User: My target is a transposase from Streptomycetaceae: MSPAMRDGREASTDRRRQRVSAALKDAARRGAPISVSSVARQAGVDRTFLYRHRDLLALVHAAELEPDRRDPASVSPVSPLSLQADLANAQARNARLNARVQQLERRLSELMGEQAWRESGIGAQPDVEELQRTTARLEQRNVELARTIEERETELEASRAANRELTRALNQRG
My starting design is a 69-residue minibinder: MNPEERREARRLKGIADESERDYNGSRADYARAVAEGKSLLAIDEAKEQMDEDKVQFFEDLFAYNRSIS

Predicted complex (target, then binder):
Amino acid sequence: MSPAMRDGREASTDRRRQRVSAALKDAARRGAPISVSSVARQAGVDRTFLYRHRDLLALVHAAELEPDRRDPASVSPVSPLSLQADLANAQARNARLNARVQQLERRLSELMGEQAWRESGIGAQPDVEELQRTTARLEQRNVELARTIEERETELEASRAANRELTRALNQRG
Amino acid sequence: MNPEERREARRLKGIADESERDYNGSRADYARAVAEGKSLLAIDEAKEQMDEDKVQFFEDLFAYNRSIS
């Protein structure tokens, strides 16, 4: 499959997933009943599309089981379900982009030669792993800084206590 | 390489350099979103932008390297 054909198919899939998310948001705002059939109909997708995309199917099934959807007192302007659908859609797009990145890395390594690709440094530093290491390092620094602050606060309190004792002793001499 | 091929290679290099700068920018934005503890949706949207920019950069880099091979 050519890259152009794959990109077109993926864009169509993404648009359909977005329509499913919009359908869930709209149903939640109206307090309408949610089912696989109703979401597929409103989103303009086949039911088969929902069955192929298990993450979205799970959200639809969970919404079917909610007992108070028609209760006006329980209806809210922003549904946690719609936010979960948005997150699922973003995660699916990210997974597809990551697969495309890996394909391009292989093609670049083949074209440039593995040694030249490795020496370029472009593929040797995965963005996700580097960011995770940076985040972990920053978190560790924050723990160390918090400990330092506690130690300095303890030292300050001890110094204040000693000053109070010295002041008391000086006043008693007087 | 003849002069025309050399001019095309320089054009493609410029395009790849521009997309590399875009990718480095979105990579920094993603790192910032993670470090600031933004919502999972905001973090995944930043990652999507970063990965889109990475795809564009790699496509441009591939075109450049093909032009000089």
């Amino acid at each position: 499959m050519s890259p152009a054909m794959r990109d077109g198919r993926e864009a169509s899939t993404d648009r359909r997933r977005q329509r499913v998310s919009a359908a869930l948001k709209d149903a939640a705002r109206r307090g309408a009943p949610i089912s696989v059939s109703s979401v597929a109909r409103q989103a303009g997708v086949d039911r088969t599309f929902l069955y192929r995309h298990r993450d979205l199917l799970a959200l639809v099934h969970a919404a079917e089981l909610e007992p108070d959807r028609r209760d006006p007192a329980s209806v809210s302007p922003v549904s946690p379900l719609s936010l979960q659908a948005d997150l699922a859609n973003a995660q699916a797009r990210n997974a597809r982009l990551n697969a495309r990145v890996q394909q391009l890395e292989r093609r670049l390594s083949e074209l440039m030669g593995e040694q030249a690709w490795r020496e370029s440094g472009i593929g040797a530093q995965p963005d996700v792993e580097e960011l995770q290491r940076t985040t972990a390092r920053l978190e560790q620094r924050n723990v160390e800084l918090a400990r330092t602050i506690e130690e300095r606060e303890t030292e300050l309190e001890a110094s204040r206590a000693a000053n109070r004792e010295l002041t008391r002793a000086l006043n008693q001499r007087g | 390489m003849n002069p025309e091929e050399r001019r095309e290679a320089r054009r493609l290099k410029g395009i790849a350099d521009e997309s590399e700068r875009d990718y480095n920018g979105s990579r920094a934005d993603y790192a910032r979103a993670v470090a600031e503890g933004k919502s999972l949706l905001a973090i995944d949207e930043a990652k999507e932008q970063m990965d889109e920019d990475k795809v564009q950069f790699f496509e441009d880099l591939f075109a450049y390297n093909r032009s000089i091979s």
How does it sit on the target?

Advisor: The binder has two helices, and the predictions don't place it reliably anywhere on the target. All structures and binding effects here come from computation, not experiment. Each mutant is built on and compared with the running best, initially this design.

User: Does R27Y+M50V confer improved recognition of the target?

Advisor: No, predicted recognition is about the same, so neither substitution is kept. In this mutant's model, Tyr27 on the binder's first helix rests against target Val128, while Val50 on its second helix finds no consistent partner.

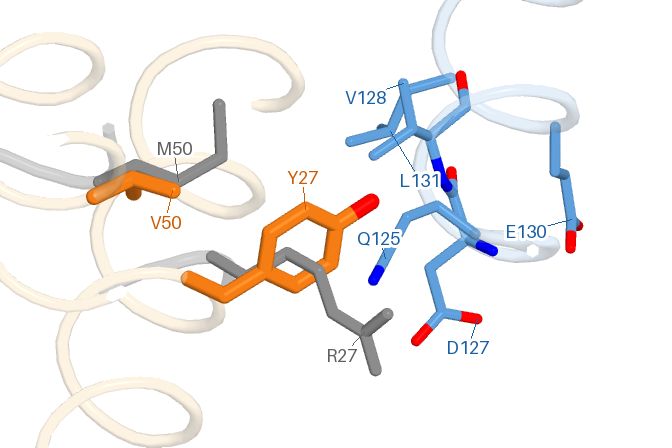
R27Y+M50V near target Gln125, Asp127, Val128, Glu130 and Leu131, with old side chains gray, new ones orange and target residues blue. Here and below, any dashes link polar atoms that lie close in one sampled model; only those that persist from model to model count as bonds in the text.

User: Does V55E weaken or strengthen binding?

Advisor: It weakens predicted binding. A small hydrophobic side chain on the second helix becomes acidic, but neither version docks reliably, so contacts can't explain the loss.

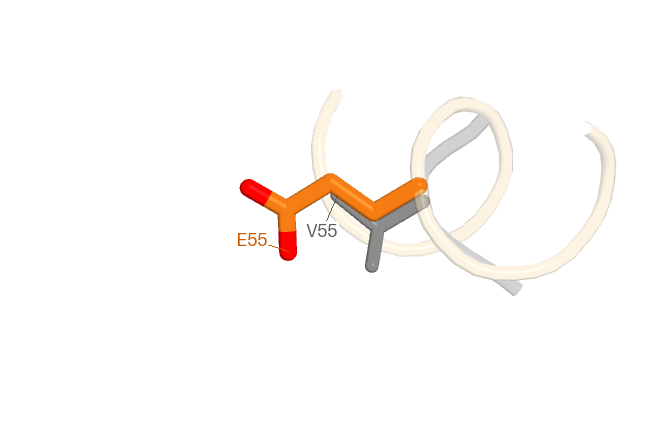
V55E, with the old binder overlaid on the new pose and no target residue near enough to draw.

User: What's the verdict on F57M?

Advisor: Unfavourable, with weaker predicted binding. Flexible methionine replaces an aromatic ring on the second helix. The ring may offer useful packing, though both placements are uncertain.

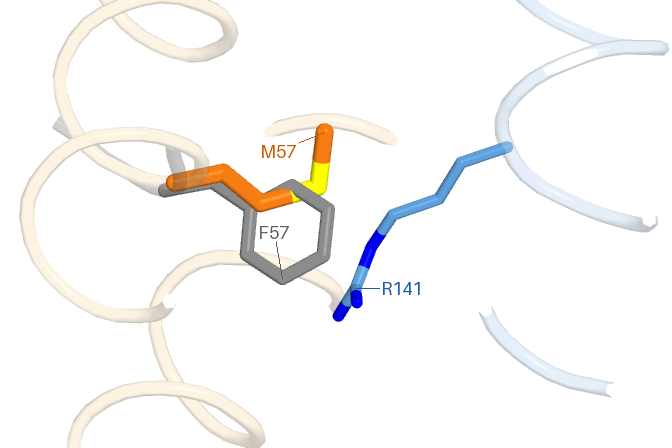
F57M and target Arg141, with the old binder overlaid on the new pose.

User: Is R66I something I'd regret ordering, binding-wise?

Advisor: Not really; expected binding is essentially unchanged. Near the end of the binder's second helix, Ile66 meets target Leu111, but this hydrophobic pairing brings no clear advantage, and arginine stays.

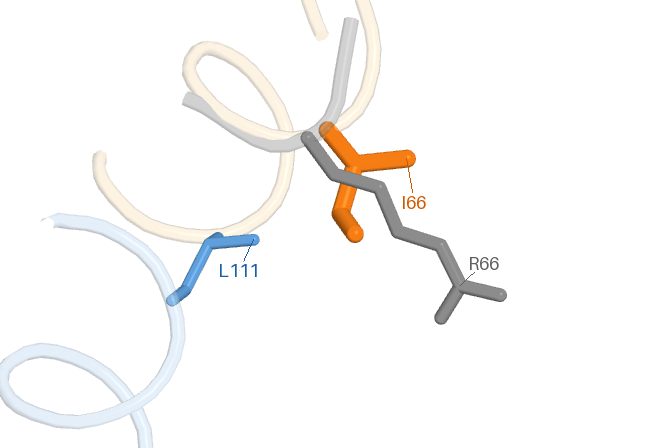
R66I beside target Leu111.

User: True or false: F58H+F62M would cost the binder some binding.

Advisor: True, the model has it losing some. Two second-helix phenylalanines give way to a more polar histidine and a flexible methionine. Docking remains unresolved, and neither substitution can be blamed alone.

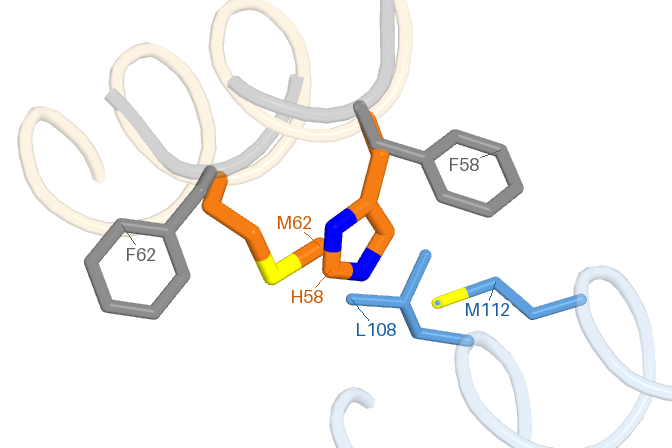
F58H+F62M and target Leu108 and Met112, with the old binder overlaid on the new pose.

User: With K54Y, does the binder become less sticky toward the target?

Advisor: Yes, it's predicted to be less sticky. The second helix trades a flexible, positive side chain for a bulky ring. With no dependable placement for either, the cause is unclear.

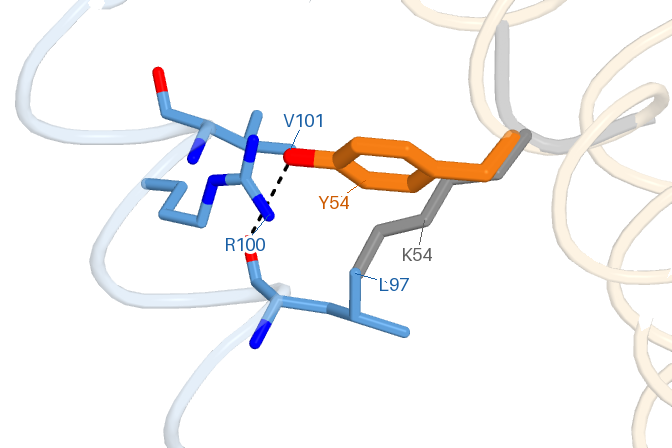
K54Y and target Leu97, Arg100 and Val101, with the old binder overlaid on the new pose.

User: Does L41H improve recognition of the target?

Advisor: No, computed recognition is largely unaffected. This second-helix position becomes more polar, and the binder still has no well-defined seat.

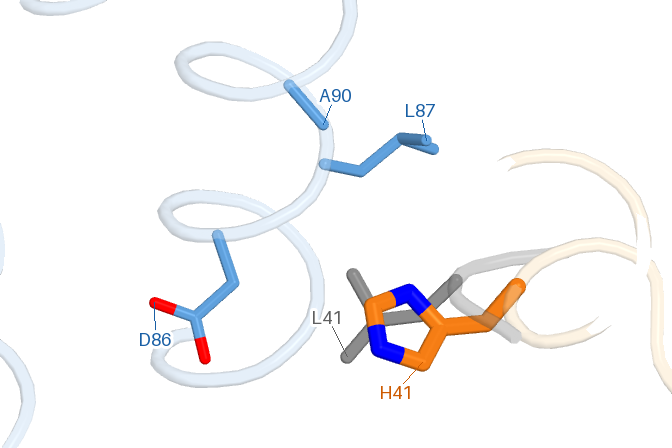
L41H near target Asp86, Leu87 and Ala90.

User: Does N65Y weaken or strengthen binding?

Advisor: Neither; predicted binding is steady. An aromatic ring in place of a small amide late in the second helix leaves docking unsettled.

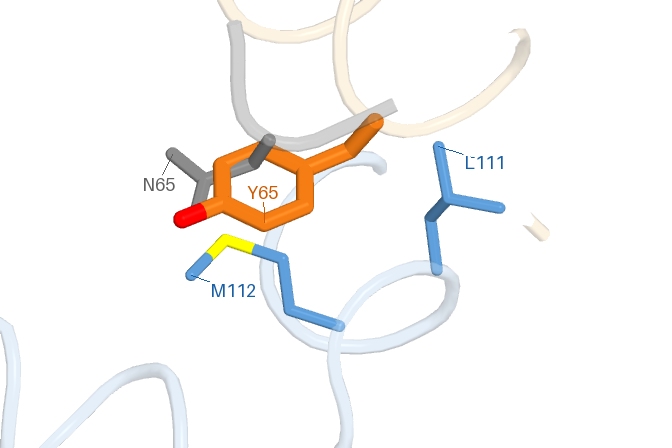
N65Y near target Leu111 and Met112.

User: What's the verdict on F57N?

Advisor: Unfavourable: modelled binding weakens, and the start remains the running best. There are no trustworthy contacts to compare, but losses with both asparagine and methionine suggest that this position prefers a large hydrophobic ring.

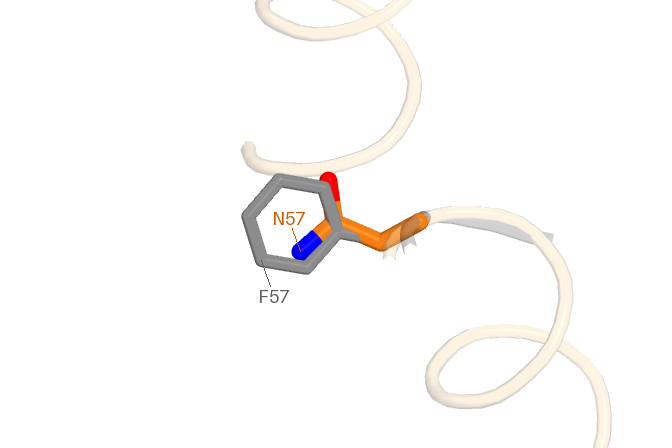
F57N, with the old binder overlaid on the new pose and no target residue within drawing range.

User: Would I regret ordering F62L?

Advisor: No, it improves predicted binding and becomes the running best. The previously unplaced binder now sets Leu62, on its second helix, against target Arg107 and Leu108. Leucine may fit between the arginine's aliphatic stem and the neighbouring leucine more easily than a rigid ring does.

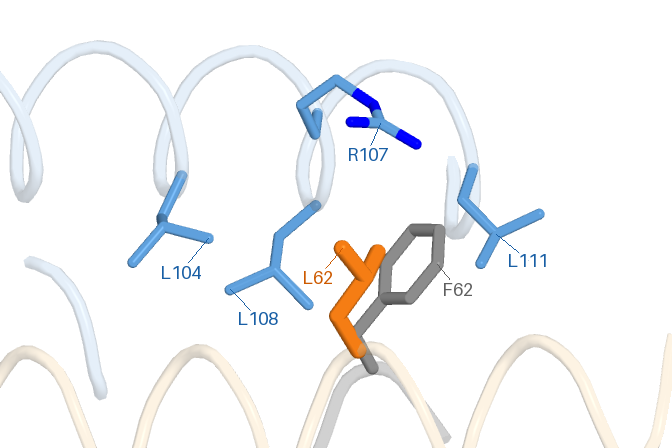
F62L among target Leu104, Arg107, Leu108 and Leu111.

User: True or false: F58L would cost the binder some binding.

Advisor: False; it gains predicted binding, and the substitution joins F62L in the running best. One helical turn from Leu62, binder Phe58 contacts target Val101, Leu104, Glu105, Leu108, Trp117 and Ile122. Leucine keeps just Val101, Leu104 and Leu108, and the binder shifts. A smaller hydrophobic side chain perhaps lets the helices settle together better, despite touching less.

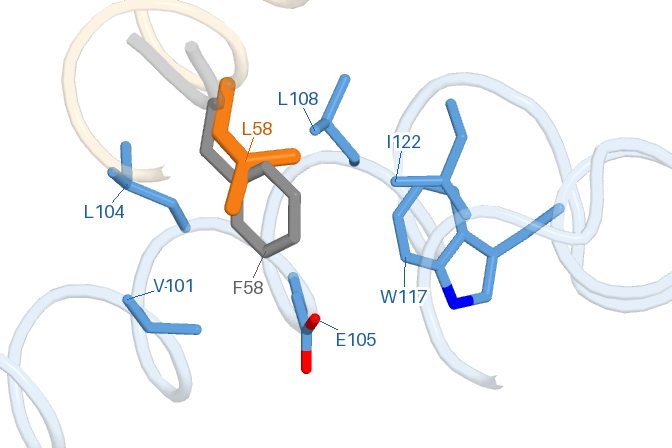
F58L with target Val101, Leu104, Glu105, Leu108, Trp117 and Ile122.

User: With D44T+D51L, does the binder become less sticky?

Advisor: No, it's predicted to become far stickier, and both second-helix substitutions are carried forward. Binder Asp44 has no consistent partner, whereas Thr44 nestles against target Leu87, Ala90 and Gln91 and makes a backbone hydrogen bond to Asn94. Binder Asp51 touches target Leu97, and Leu51 reaches Asn94 too.

The first helix also engages: binder Tyr23 meets target Gln125, binder Arg27 forms a salt bridge with target Asp127, and binder Ala31 meets target Leu131. Removing charges that are costly to bury plausibly helps, though this mutant can't divide the credit.

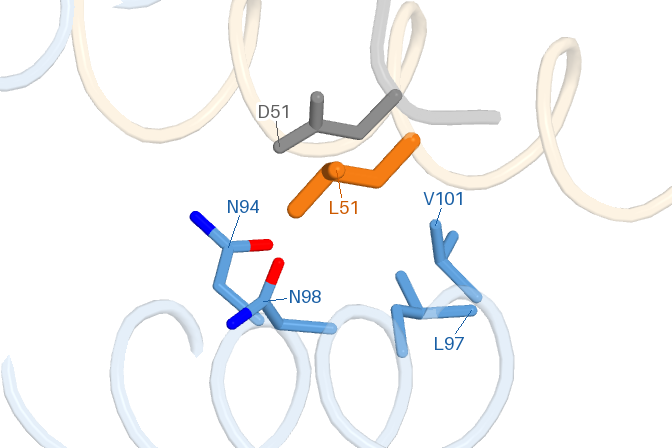
D51L with target Asn94, Leu97, Asn98 and Val101.

User: Does L51S confer improved recognition?

Advisor: No, predicted recognition hardly moves, so leucine stays. Serine keeps target Leu97 but loses Asn94, which binder Glu48 picks up through packing and a backbone hydrogen bond. Binder Lys54 gains a hydrogen bond to the backbone of target Ile122, while binder Lys47 leaves target Gln132. Leucine's bulk appears dispensable, suggesting that the preceding gain owes more to D44T or to removing Asp51.

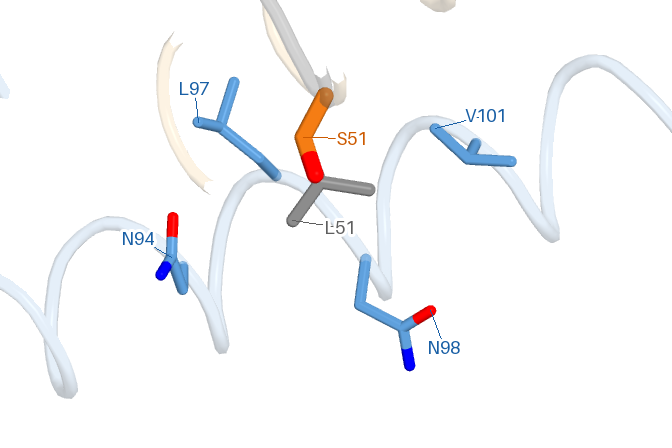
L51S with target Asn94, Leu97, Asn98 and Val101.

User: Does E52M weaken or strengthen binding?

Advisor: Neither; computed binding holds steady, and glutamate stays. Both side chains lean from the second helix onto target Leu97, so glutamate's aliphatic portion may already supply what this contact needs.

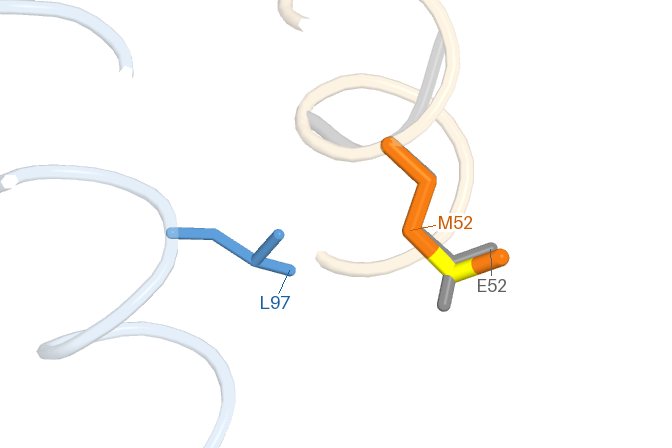
E52M beside target Leu97.

User: What's the verdict on L51V?

Advisor: Neutral. Predicted binding is about the same, and the running best stands. Valine retains target Leu97 and exchanges Asn94 for Asn98. Binder Glu48 again picks up target Asn94, and binder Ile43 reaches target Thr135. Position 51 seems to accept several uncharged side chains.

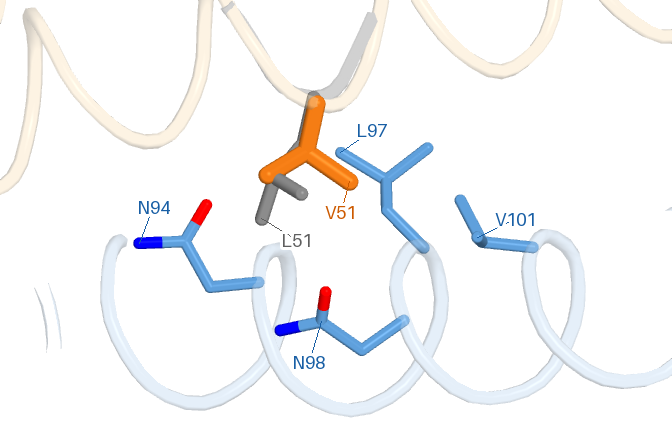
L51V with target Asn94, Leu97, Asn98 and Val101.

User: Is L40K+L58T something I'd regret ordering?

Advisor: Probably; predicted binding gets worse, so both leucines stay. Early in the second helix, binder Leu40 spans target Leu87, Leu138, Glu139 and Asn142, while lysine retains only Leu87. Binder Thr58 touches target Leu104 and Glu105, giving up Val101 and Leu108.

On the first helix, Arg27 loses target Asp127 and Val128. Binder Tyr30 trades its hydrogen bond to the backbone of target Leu131 for one to Glu129, and lies against Val128 and Glu129. Lost hydrophobic packing is a likely cause, but either substitution could be responsible.

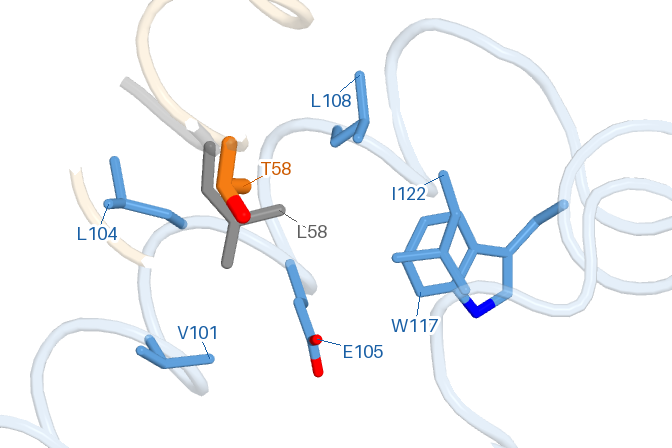
L58T with target Val101, Leu104, Glu105, Leu108, Trp117 and Ile122.

User: True or false: E59S would cost the binder some binding.

Advisor: False; binding is retained in the prediction, though serine isn't adopted. Glu59, on the binder's second helix, forms a salt bridge with target Arg100 and touches Leu104, but also lies near the target's negative Asp7. Serine only grazes Leu104. Losing an attraction and a repulsion together may roughly cancel out.

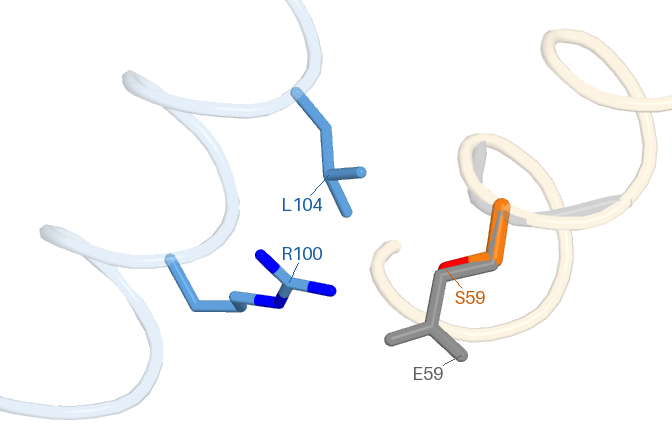
E59S near target Arg100 and Leu104.

User: With K54M, does the binder become less sticky?

Advisor: No, it's modelled as about equally sticky, and lysine stays. Methionine preserves the packing against target Val101 but loses the salt bridge to Glu105. Given tyrosine's poorer showing in the starting design, a slender, flexible shape may matter more here than charge.

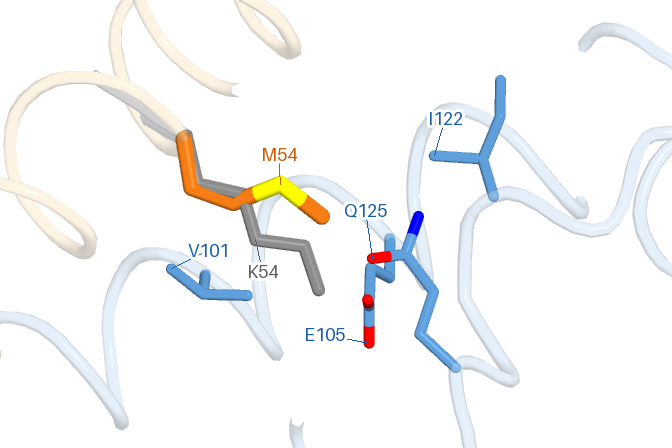
K54M with target Val101, Glu105, Ile122 and Gln125.

User: Which design is best overall?

Advisor: The one carrying D44T+D51L+F58L+F62L, with a confidently modelled interface and far better predicted binding than the start: MNPEERREARRLKGIADESERDYNGSRADYARAVAEGKSLLAITEAKEQMLEDKVQFLEDLLAYNRSIS

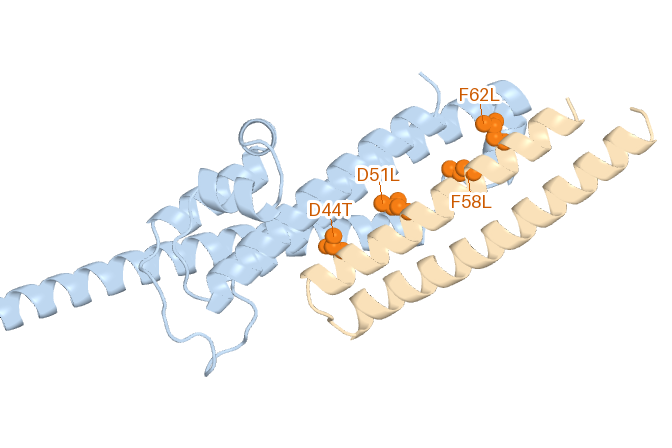
The whole final complex, with the target pale blue, the binder pale orange and side chains that differ from the start as orange spheres.

User: What does this target want from a binder?

Advisor: The predictions favour a mostly uncharged stripe along the binder's second helix, matched to the target's leucine-rich helical face. Leucine is preferred to phenylalanine at binder positions 58 and 62, around target Val101, Leu104, Arg107 and Leu108. Thr44 near target Leu87 and Ala90 is favoured together with an uncharged position 51, where leucine, valine and serine fare similarly.

In the model, binder Leu40 bridges two target segments, while binder Val55 and Phe57 rest on target Arg100 and Ile122 respectively. The first helix adds Tyr23, Arg27, Tyr30, Ala31 and Val34 along the target stretch from Gln125 to Thr135, though their individual contributions are largely untested.

The predictions argue against keeping aspartate at both 44 and 51, or making 40 and 58 polar together. Less certainly, since those mutants lack reliable placements, they discourage glutamate at 55, tyrosine at 54, methionine or asparagine at 57, and F58H+F62M. The salt bridges from binder positions 54 and 59 each appear expendable, so well-fitted packing looks like the first priority.